The starting design is a nanobody that sits against a largely helical face of an anti-sigma factor antagonist from Thermomonosporaceae.

Target: MDFDISLLHHDSCTLLRIQGEIDVVSRARFEESMLGVLDAGQAMIVDMRQVTFCDSTGLNAIVSANRRAAERDVPIALVAPPPRVERVFHITGIDQYVPVYGSVREAIGSFGTPP

Starting binder: EVQVVESGGGLVQPGGSLRLSCAASGFTLPFSSYIVGWYRQAPGNQHERVAIITNGGDTFYPDSVKGRFTISRDNAKNTGYLQMNSLKSEDTAVYYCAAVTLRDPDLEYWGQGTQVTVSS

Predicted starting complex, target first:
Amino acid sequence: MDFDISLLHHDSCTLLRIQGEIDVVSRARFEESMLGVLDAGQAMIVDMRQVTFCDSTGLNAIVSANRRAAERDVPIALVAPPPRVERVFHITGIDQYVPVYGSVREAIGSFGTPP
Amino acid sequence: EVQVVESGGGLVQPGGSLRLSCAASGFTLPFSSYIVGWYRQAPGNQHERVAIITNGGDTFYPDSVKGRFTISRDNAKNTGYLQMNSLKSEDTAVYYCAAVTLRDPDLEYWGQGTQVTVSS
Repeated sequence: MDFDISLLHHDSCTLLRIQGEIDVVSRARFEESMLGVLDAGQAMIVDMRQVTFCDSTGLNAIVSANRRAAERDVPIALVAPPPRVERVFHITGIDQYVPVYGSVREAIGSFGTPP
Repeated sequence: EVQVVESGGGLVQPGGSLRLSCAASGFTLPFSSYIVGWYRQAPGNQHERVAIITNGGDTFYPDSVKGRFTISRDNAKNTGYLQMNSLKSEDTAVYYCAAVTLRDPDLEYWGQGTQVTVSS
């Protein structure tokens, strides 16, 4: 379960690799890390491949990050969120503002940054 | 039994306004735990999202309605609203309300729809 965040800078974007459970206990670290990247003016990829659980507090943190991304005029993308989260984003259409990809490579390509 | 029911549809001339309501009932979770959305479908078209309001009050609109439609909610009344101004013929559709949450195994509840017709 150990929640962890690691950052990897790639050209003009930052990859936030999230591990473990995103819930009320970890929400503050998750949100602060996302906002820190966005406040630095960096396009952000939230890599959720190693996320085992994400509840509504995690979803709300992502929505808050999207608002900050819009304020900073930088893009945001998610990679491999848990299926229930992906379904909620699809139903609501939030995935039109916070795009969801199956891989980090696809997300990087979506920002138009050549390798 | 969990339900959402739309009301407020009708026939209106171009440039007119309508306010749709989405009344929720039978929820075991607080209404404030749901994302509320408005969607529409015209004959021959795919289902289109027209407005979303999240638990935290964040709103999202596609370009086709931005500036003309406003979504809001009154959690004390278990009701969502869609104010539609400056209506155009291309806004003619059946409008659906949905309530969506990660906390419910079924994720989503949809209304039966209300017809909005914009015609001179």

Numbering runs sequentially along each chain, with no antibody scheme. The binder's CDR3 lies along the target's Arg84, Arg87, Val88 and Ile91, while CDR2 covers Val63, Arg67, Ile94 and Tyr97. Between them, binder Ile35 in CDR1 meets target Leu59 and Thr92, and framework residues Tyr39 and Arg49 hydrogen bond to the target's backbone. All structures and outcomes here come from computational prediction, and none is measured in an assay. Each mutant is made from, and compared with, the best binder so far, the incumbent.

## Mutant 1: Leu102

The edit is leucine 102 to glutamine, in CDR3, where the leucine nestles among target Asp55, Leu59, Arg84, Val85 and Val88. Predicted binding is essentially unchanged, so the starting design stays. Glutamine gives up the hydrophobic neighbours but hydrogen bonds to the backbone of target Asp55, perhaps an even trade.

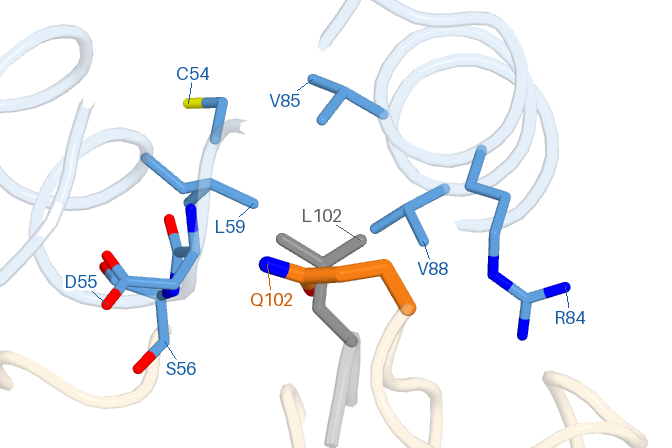
Leucine 102 to glutamine, with the old side chain gray, the new one orange, and target residues including Asp55 and Arg84 blue. Here and below, any dashes link polar atoms that lie close in one sampled model; the text follows the consensus of the predictions, so the two can differ.

## Mutant 2: Ile52 and Leu107

Isoleucine 52 to aspartate in CDR2 comes with leucine 107 to arginine in CDR3. The isoleucine touches target Thr92, and the leucine Arg84 and Arg87. Affinity is expected to stay about level, and neither edit is kept. Asp52 still meets Thr92, while Arg107 finds no lasting partner; new contacts elsewhere in both loops may compensate.

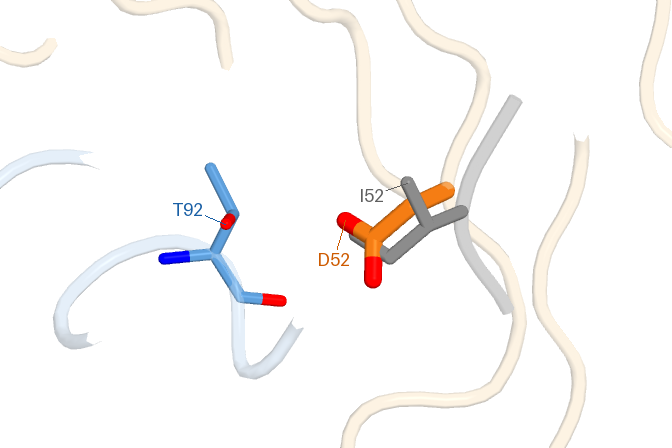
Isoleucine 52 to aspartate, beside target Thr92.

## Mutant 3: Val36 and Phe60

Valine 36 to isoleucine alters a CDR1 residue with no regular target contact, and phenylalanine 60 to leucine replaces a CDR2 ring lying against target Val63, Ile94 and Tyr97. The pair is predicted to stabilize the complex and becomes the incumbent. Leu60 retains Ile94 and Tyr97, and Ile36 stays out of the interface. Leucine may fit this hydrophobic patch better, though an indirect effect of Ile36 is also possible.

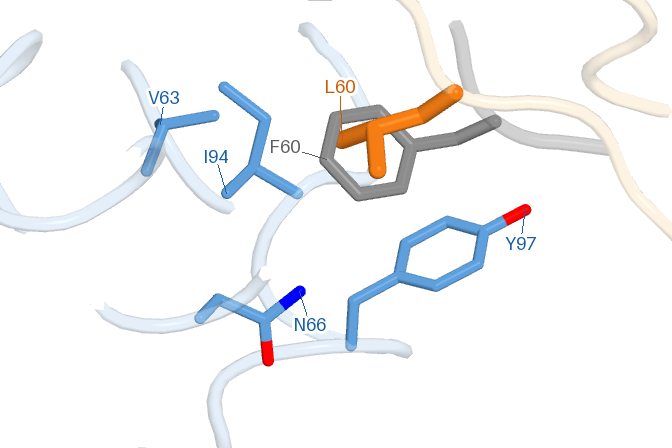
Phenylalanine 60 to leucine, near target Val63, Ile94 and Tyr97.

## Mutant 4: Ile35 and Glu108

Here isoleucine 35 goes to asparagine and glutamate 108 to lysine. The isoleucine rests on target Leu59 and Thr92; the CDR3 glutamate pairs with target Arg87 and touches Ile91. This is predicted to destabilize the complex severely, and no reliable binding pose emerges. A polar amide in a greasy spot, or a positive charge facing arginine, could each be responsible.

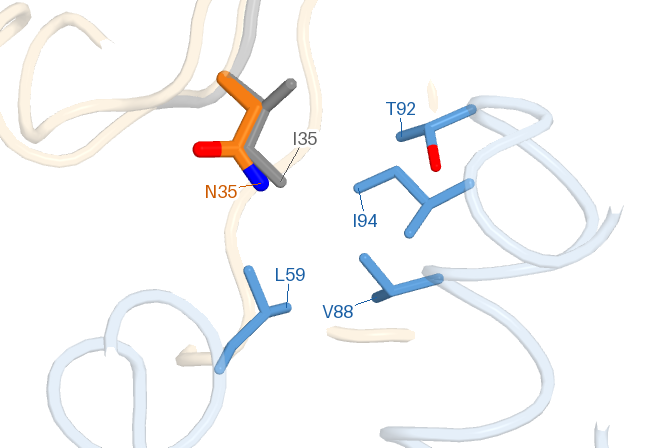
Isoleucine 35 to asparagine, overlaid on the earlier design's pose near target Leu59 and Thr92.

## Mutant 5: Gly56

Glycine 56 to isoleucine adds bulk where CDR2 only grazes target Asn60. The edit is expected to reduce affinity. Ile56 does lean on Asn60, but binder Ile52 loses target Gly93 and binder Leu107 loses Ile91. The branched side chain may nudge the binder out of position.

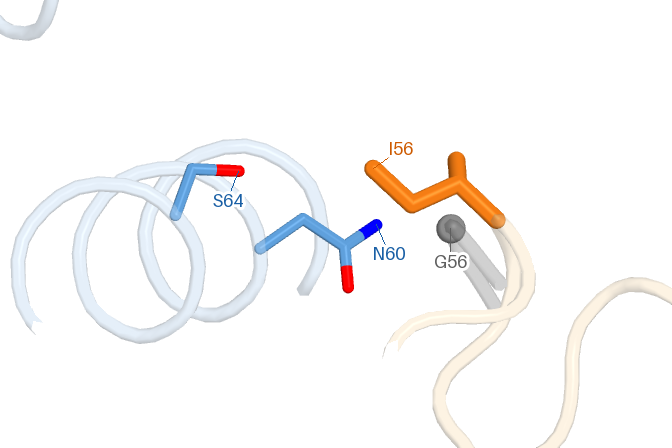
Glycine 56 to isoleucine, by target Asn60 and Ser64.

## Mutant 6: Ile35

Isoleucine 35 to leucine moves a branch point in the side chain facing target Leu59 and Thr92. It is predicted to diminish binding. Leucine keeps the same partners, so the contacts offer no clear explanation, although exact shape may matter here.

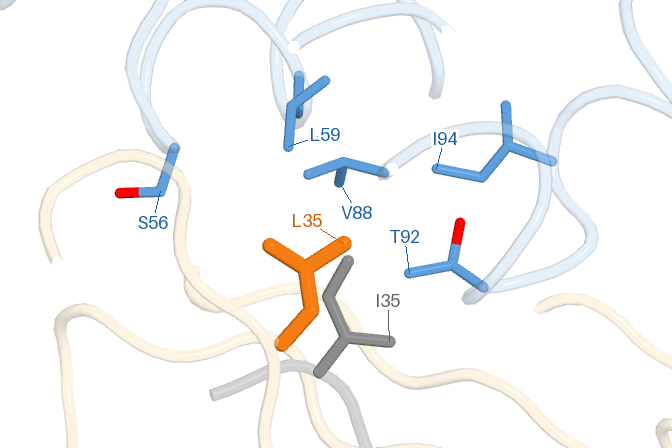
Isoleucine 35 to leucine, among target Leu59, Val88 and Thr92.

## Mutant 7: Asn55 and Leu102

This mutant combines asparagine 55 to histidine with leucine 102 to phenylalanine. The CDR2 asparagine hydrogen bonds to target Asn60, and the leucine occupies the site around target Leu59, Val85 and Val88. Together they are expected to reduce affinity sharply. No dependable pose is found; either ring might be too bulky for its site.

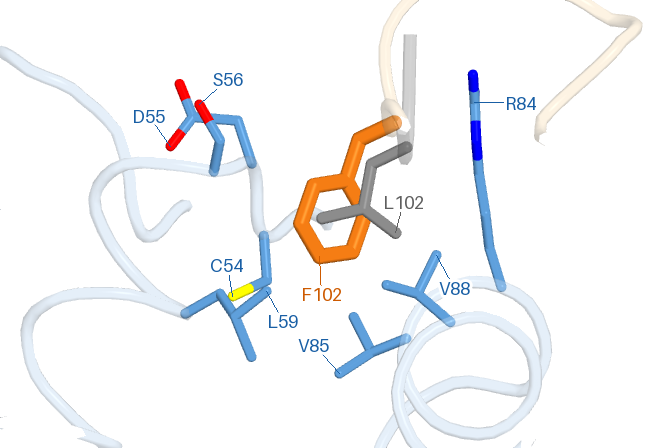
Leucine 102 to phenylalanine, with target Leu59, Arg84, Val85 and Val88.

## Mutant 8: Asn55

Asparagine 55 to phenylalanine puts an aromatic ring in place of the amide bonded to target Asn60. The swap is predicted to destabilize the complex. Phe55 spreads over target Ser56, Leu59 and Asn60, while binder Ile35 loses Leu59. The added surface apparently fails to repay a lost hydrogen bond and disturbed packing.

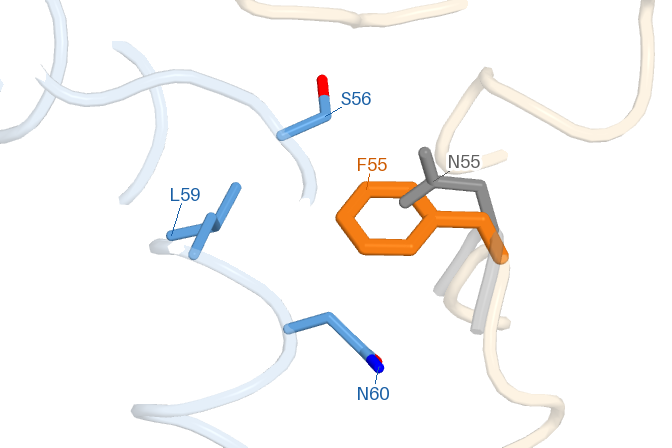
Asparagine 55 to phenylalanine, against target Ser56, Leu59 and Asn60.

## Mutant 9: Asp58 and Glu108

Aspartate 58 to phenylalanine is paired with glutamate 108 to proline. The CDR2 aspartate touches target Val63, hydrogen bonds to Ser64 and forms a salt bridge with Arg67; the glutamate engages Arg87 and Ile91. The combination is predicted to diminish binding greatly. Phe58 keeps only Val63, and Pro108 hardly reaches Ile91. Both salt bridges vanish, but ring bulk or proline's rigid backbone could equally be the cause.

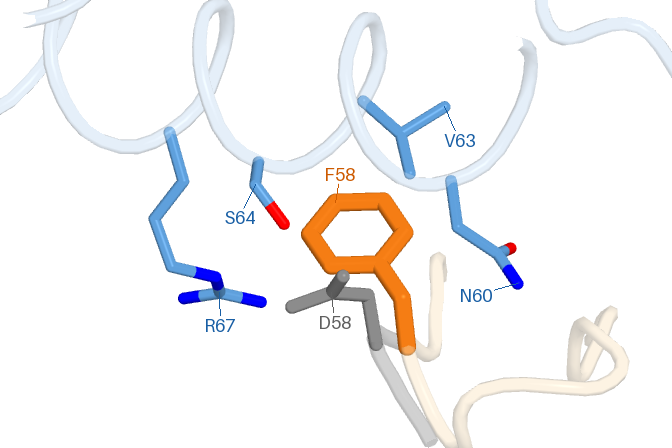
Aspartate 58 to phenylalanine, near target Val63, Ser64 and Arg67.

## Mutant 10: Asp58 and Leu60

Both edits fall in CDR2: aspartate 58 to proline, opposite target Val63, Ser64 and Arg67, and leucine 60 to valine, opposite Ile94 and Tyr97. They are predicted to destabilize the complex strongly, leaving no trustworthy pose. Proline may distort the backbone, and valine may be too short for its patch.

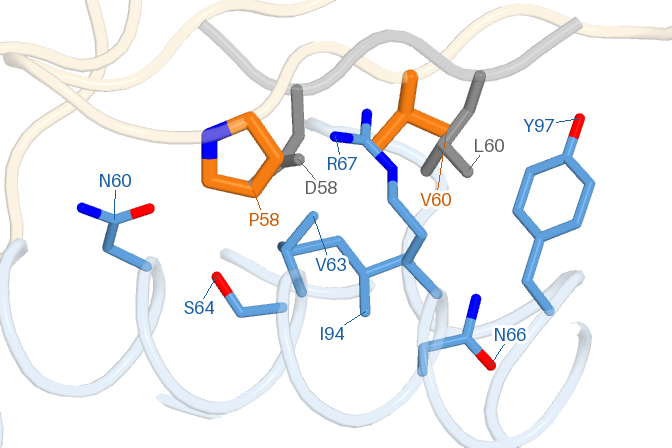
Aspartate 58 to proline and leucine 60 to valine, with target Arg67, Ile94 and Tyr97.

## Mutant 11: Leu102 and Leu107

Leucine 102 to serine and leucine 107 to glutamine make CDR3 more polar. The first leucine's partners include target Leu59, Val85 and Val88, and the second lies along Arg84, Arg87 and Ile91. Affinity is expected to fall steeply, and the binder cannot be placed with confidence. Serine may leave the 102 site underfilled, but the edits cannot be separated.

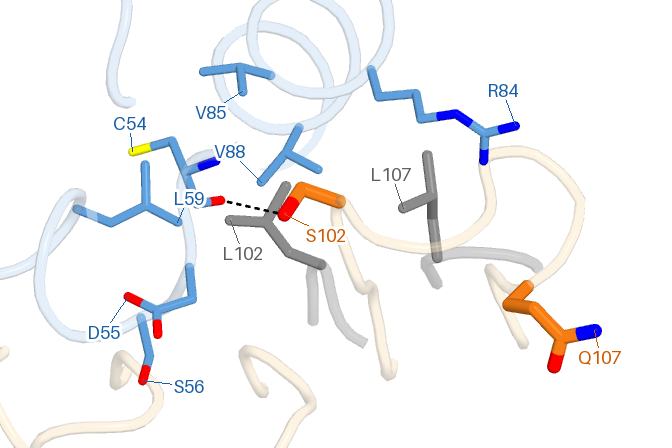
Leucine 102 to serine and leucine 107 to glutamine, near target Arg84, Val85 and Val88.

## Mutant 12: Tyr61

Tyrosine 61 to aspartate changes a CDR2 residue whose backbone hydrogen bonds to target Tyr97. The edit is predicted to diminish binding. That bond survives, but contacts shift at binder Tyr39, Arg49 and Ile52, suggesting that the tyrosine helps support the binding surface.

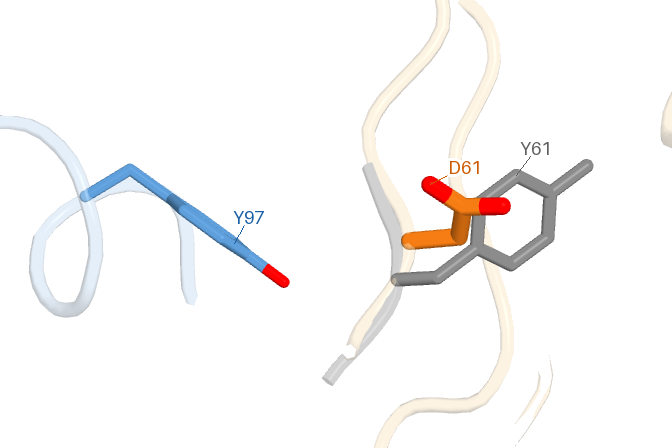
Tyrosine 61 to aspartate, beside target Tyr97.

## Mutant 13: Leu107

Leucine 107 to asparagine puts a small amide where CDR3 lies along target Arg84, Arg87 and Ile91. This is predicted to boost binding and is carried forward. Asn107 has no persistent partner, but binder Pro105 now meets Arg84, and the backbones of binder Arg103 and Pro105 bond to Arg84 and Arg87 respectively. The loop seems to settle more favorably against the arginines.

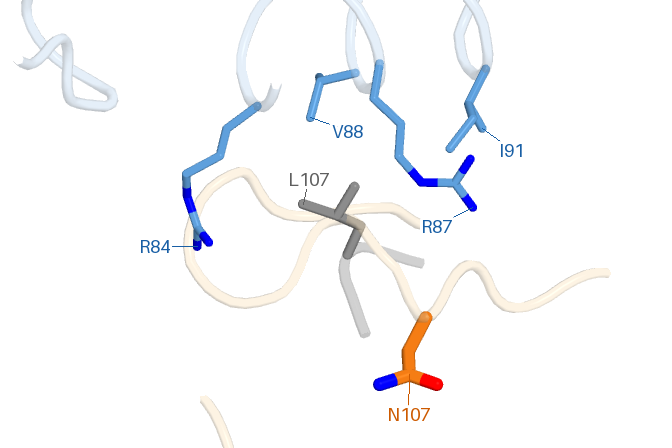
Leucine 107 to asparagine, by target Arg84, Arg87 and Ile91.

## Mutant 14: Glu108

Glutamate 108 to alanine trims the side chain that pairs with target Arg87 and touches Ile91. The edit is expected to enhance affinity, giving a new incumbent. Ala108 only brushes Ile91, and both the salt bridge and binder Pro105's bond to Arg87 disappear. The contacts do not explain the gain; perhaps the glutamate costs more to desolvate than it returns.

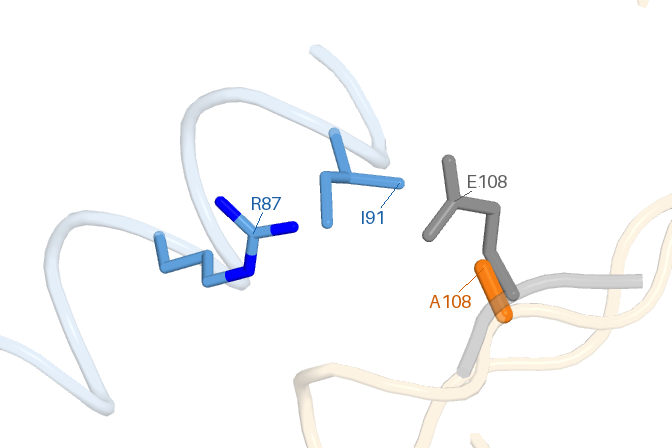
Glutamate 108 to alanine, facing target Arg87 and Ile91.

## Mutant 15: Asn55 and Asp58

Asparagine 55 to aspartate and aspartate 58 to glycine move a negative charge along CDR2. In the incumbent, the asparagine only skims target Ser56 and Asn60, while the aspartate touches Val63 and Ser64 and pairs with Arg67. The mutant is predicted to stabilize the complex, and both edits are kept. Binder Asp55 hydrogen bonds to Ser56 and Asn60, and binder Thr54 and Gly56 also bond to Asn60. Gly58 makes little contact but may let the loop adopt this network.

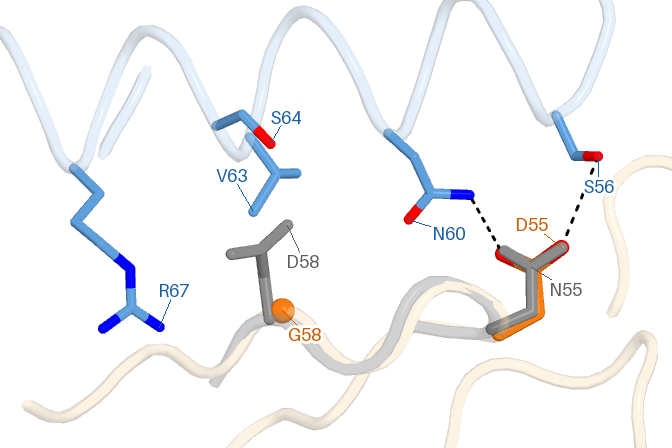
Asparagine 55 to aspartate and aspartate 58 to glycine, with target Ser56, Asn60 and Arg67.

## Mutant 16: Gly58 and Ala108

Glycine 58 to aspartate comes with alanine 108 to glutamine. The glycine grazes target Val63, and the alanine now rests on Ile91. These edits are expected to reduce affinity. The salt bridge to target Arg67 returns and Gln108 keeps Ile91, but binder Gly56 loses its bond to target Asn60. The loop's fit may matter more than the charge pair, though glutamine could contribute.

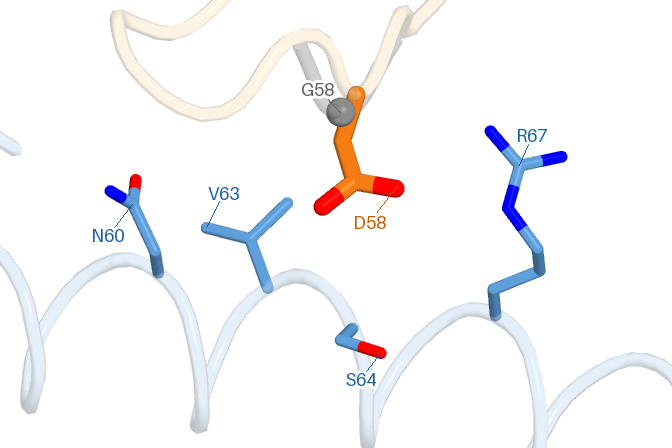
Glycine 58 to aspartate, near target Asn60, Val63 and Arg67.

## Mutant 17: Asp55 and Leu60

Aspartate 55 to phenylalanine replaces the partner of target Ser56 and Asn60, and leucine 60 to phenylalanine restores the ring beside Ile94 and Tyr97. The pair is predicted to diminish binding substantially. Both rings reach additional target residues, but the hydrogen bonds from binder positions 54 and 55 are lost, and binder Ile35 again loses target Leu59. Extra packing seems a poor substitute for the polar network.

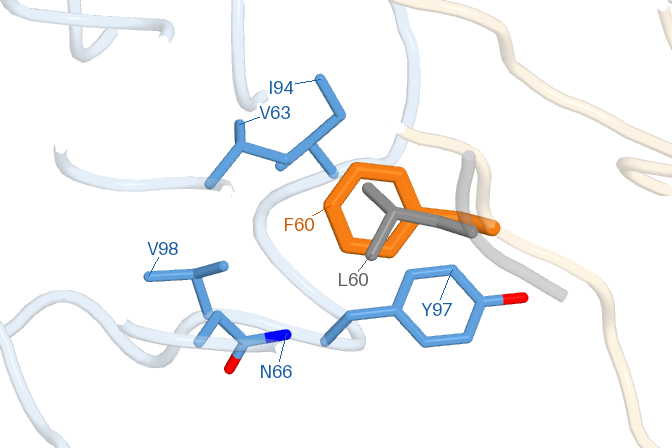
Leucine 60 to phenylalanine, among target Val63, Ile94, Tyr97 and Val98.

## Mutant 18: Asp55

Aspartate 55 to glutamine offers target Ser56 and Asn60 a longer, neutral partner. It is expected to reduce affinity by a wide margin. Gln55 touches Ser56 but hydrogen bonds to neither, so polarity alone appears insufficient; length, charge or both probably matter.

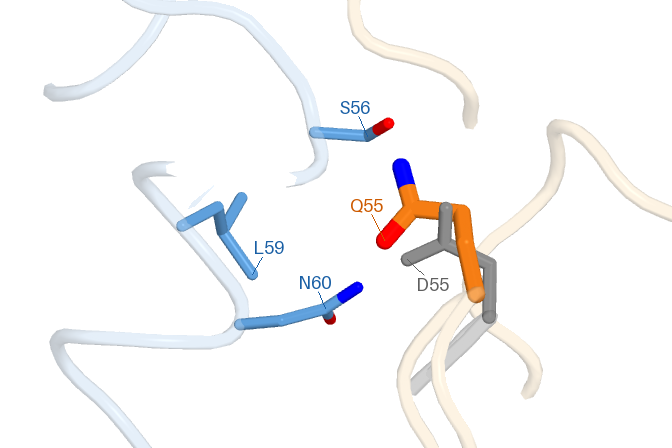
Aspartate 55 to glutamine, by target Ser56, Leu59 and Asn60.

## Mutant 19: Leu60

Leucine 60 to tryptophan enlarges the side chain against target Ile94 and Tyr97. This is predicted to destabilize the complex greatly. Trp60 keeps both partners, adds target Val63 and hydrogen bonds to Asn66, while binder Thr54 loses Val63. The contacts alone do not account for the drop, but the large ring may displace CDR2.

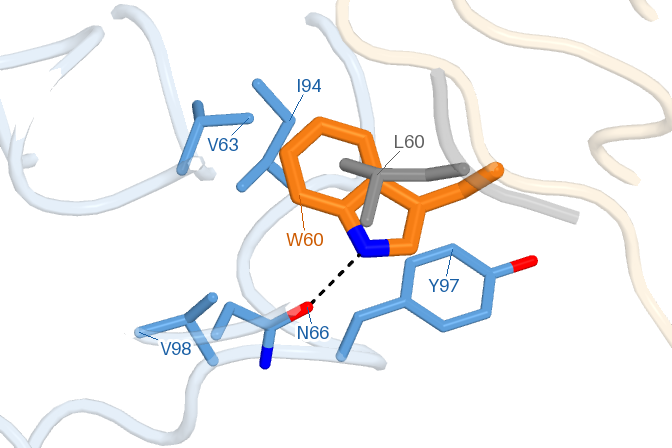
Leucine 60 to tryptophan, with target Val63, Asn66, Ile94 and Tyr97.

## What this target wants

The best design is mutant 15: EVQVVESGGGLVQPGGSLRLSCAASGFTLPFSSYIIGWYRQAPGNQHERVAIITDGGGTLYPDSVKGRFTISRDNAKNTGYLQMNSLKSEDTAVYYCAAVTLRDPDNAYWGQGTQVTVSS

It carries Ile36, Asp55, Gly58, Leu60, Asn107 and Ala108. Together these are predicted to boost binding greatly over the start, with a confidently modelled interface.

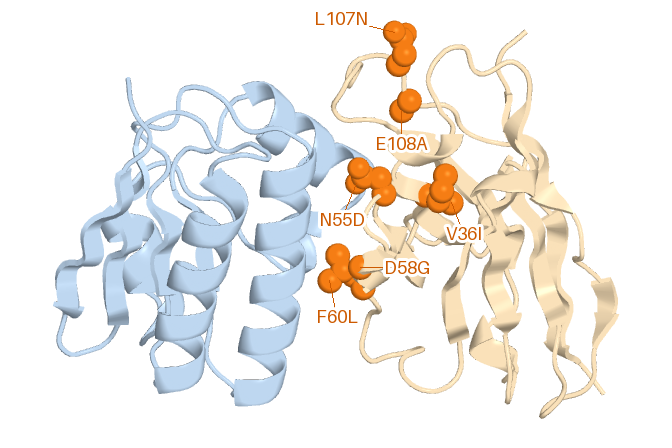
The final complex, with the target pale blue, the binder pale orange and side chains that differ from the start as orange spheres.

The predictions favor a centre of medium-sized aliphatic side chains: binder Ile35 on target Leu59 and Thr92, Leu60 on Ile94 and Tyr97, and Val100 and Leu102 around Val88, with glutamine tolerated at 102. The binder's Tyr39, Arg49 and Tyr61 backbone add hydrogen bonds to target Thr92 and Tyr97.

Opposite target Ser56 and Asn60, they favor a short hydrogen bond acceptor at binder position 55, best seen as aspartate alongside Thr54, Gly56 and Gly58. Near target Arg84 and Arg87, they favor asparagine at 107 and alanine at 108, leaving binder residues 102, 103, 105 and 106 to engage the arginines, with Asp106 supplying a salt bridge.

They disfavor phenylalanine or glutamine at 55, isoleucine at 56, tryptophan at 60, aspartate at 61 and even leucine at 35. Both proline-containing mutants also fare poorly, though each carries another edit. On this surface, a bigger side chain or an extra salt bridge is an unreliable guide to predicted affinity, and the fit of the whole loop appears to count for more.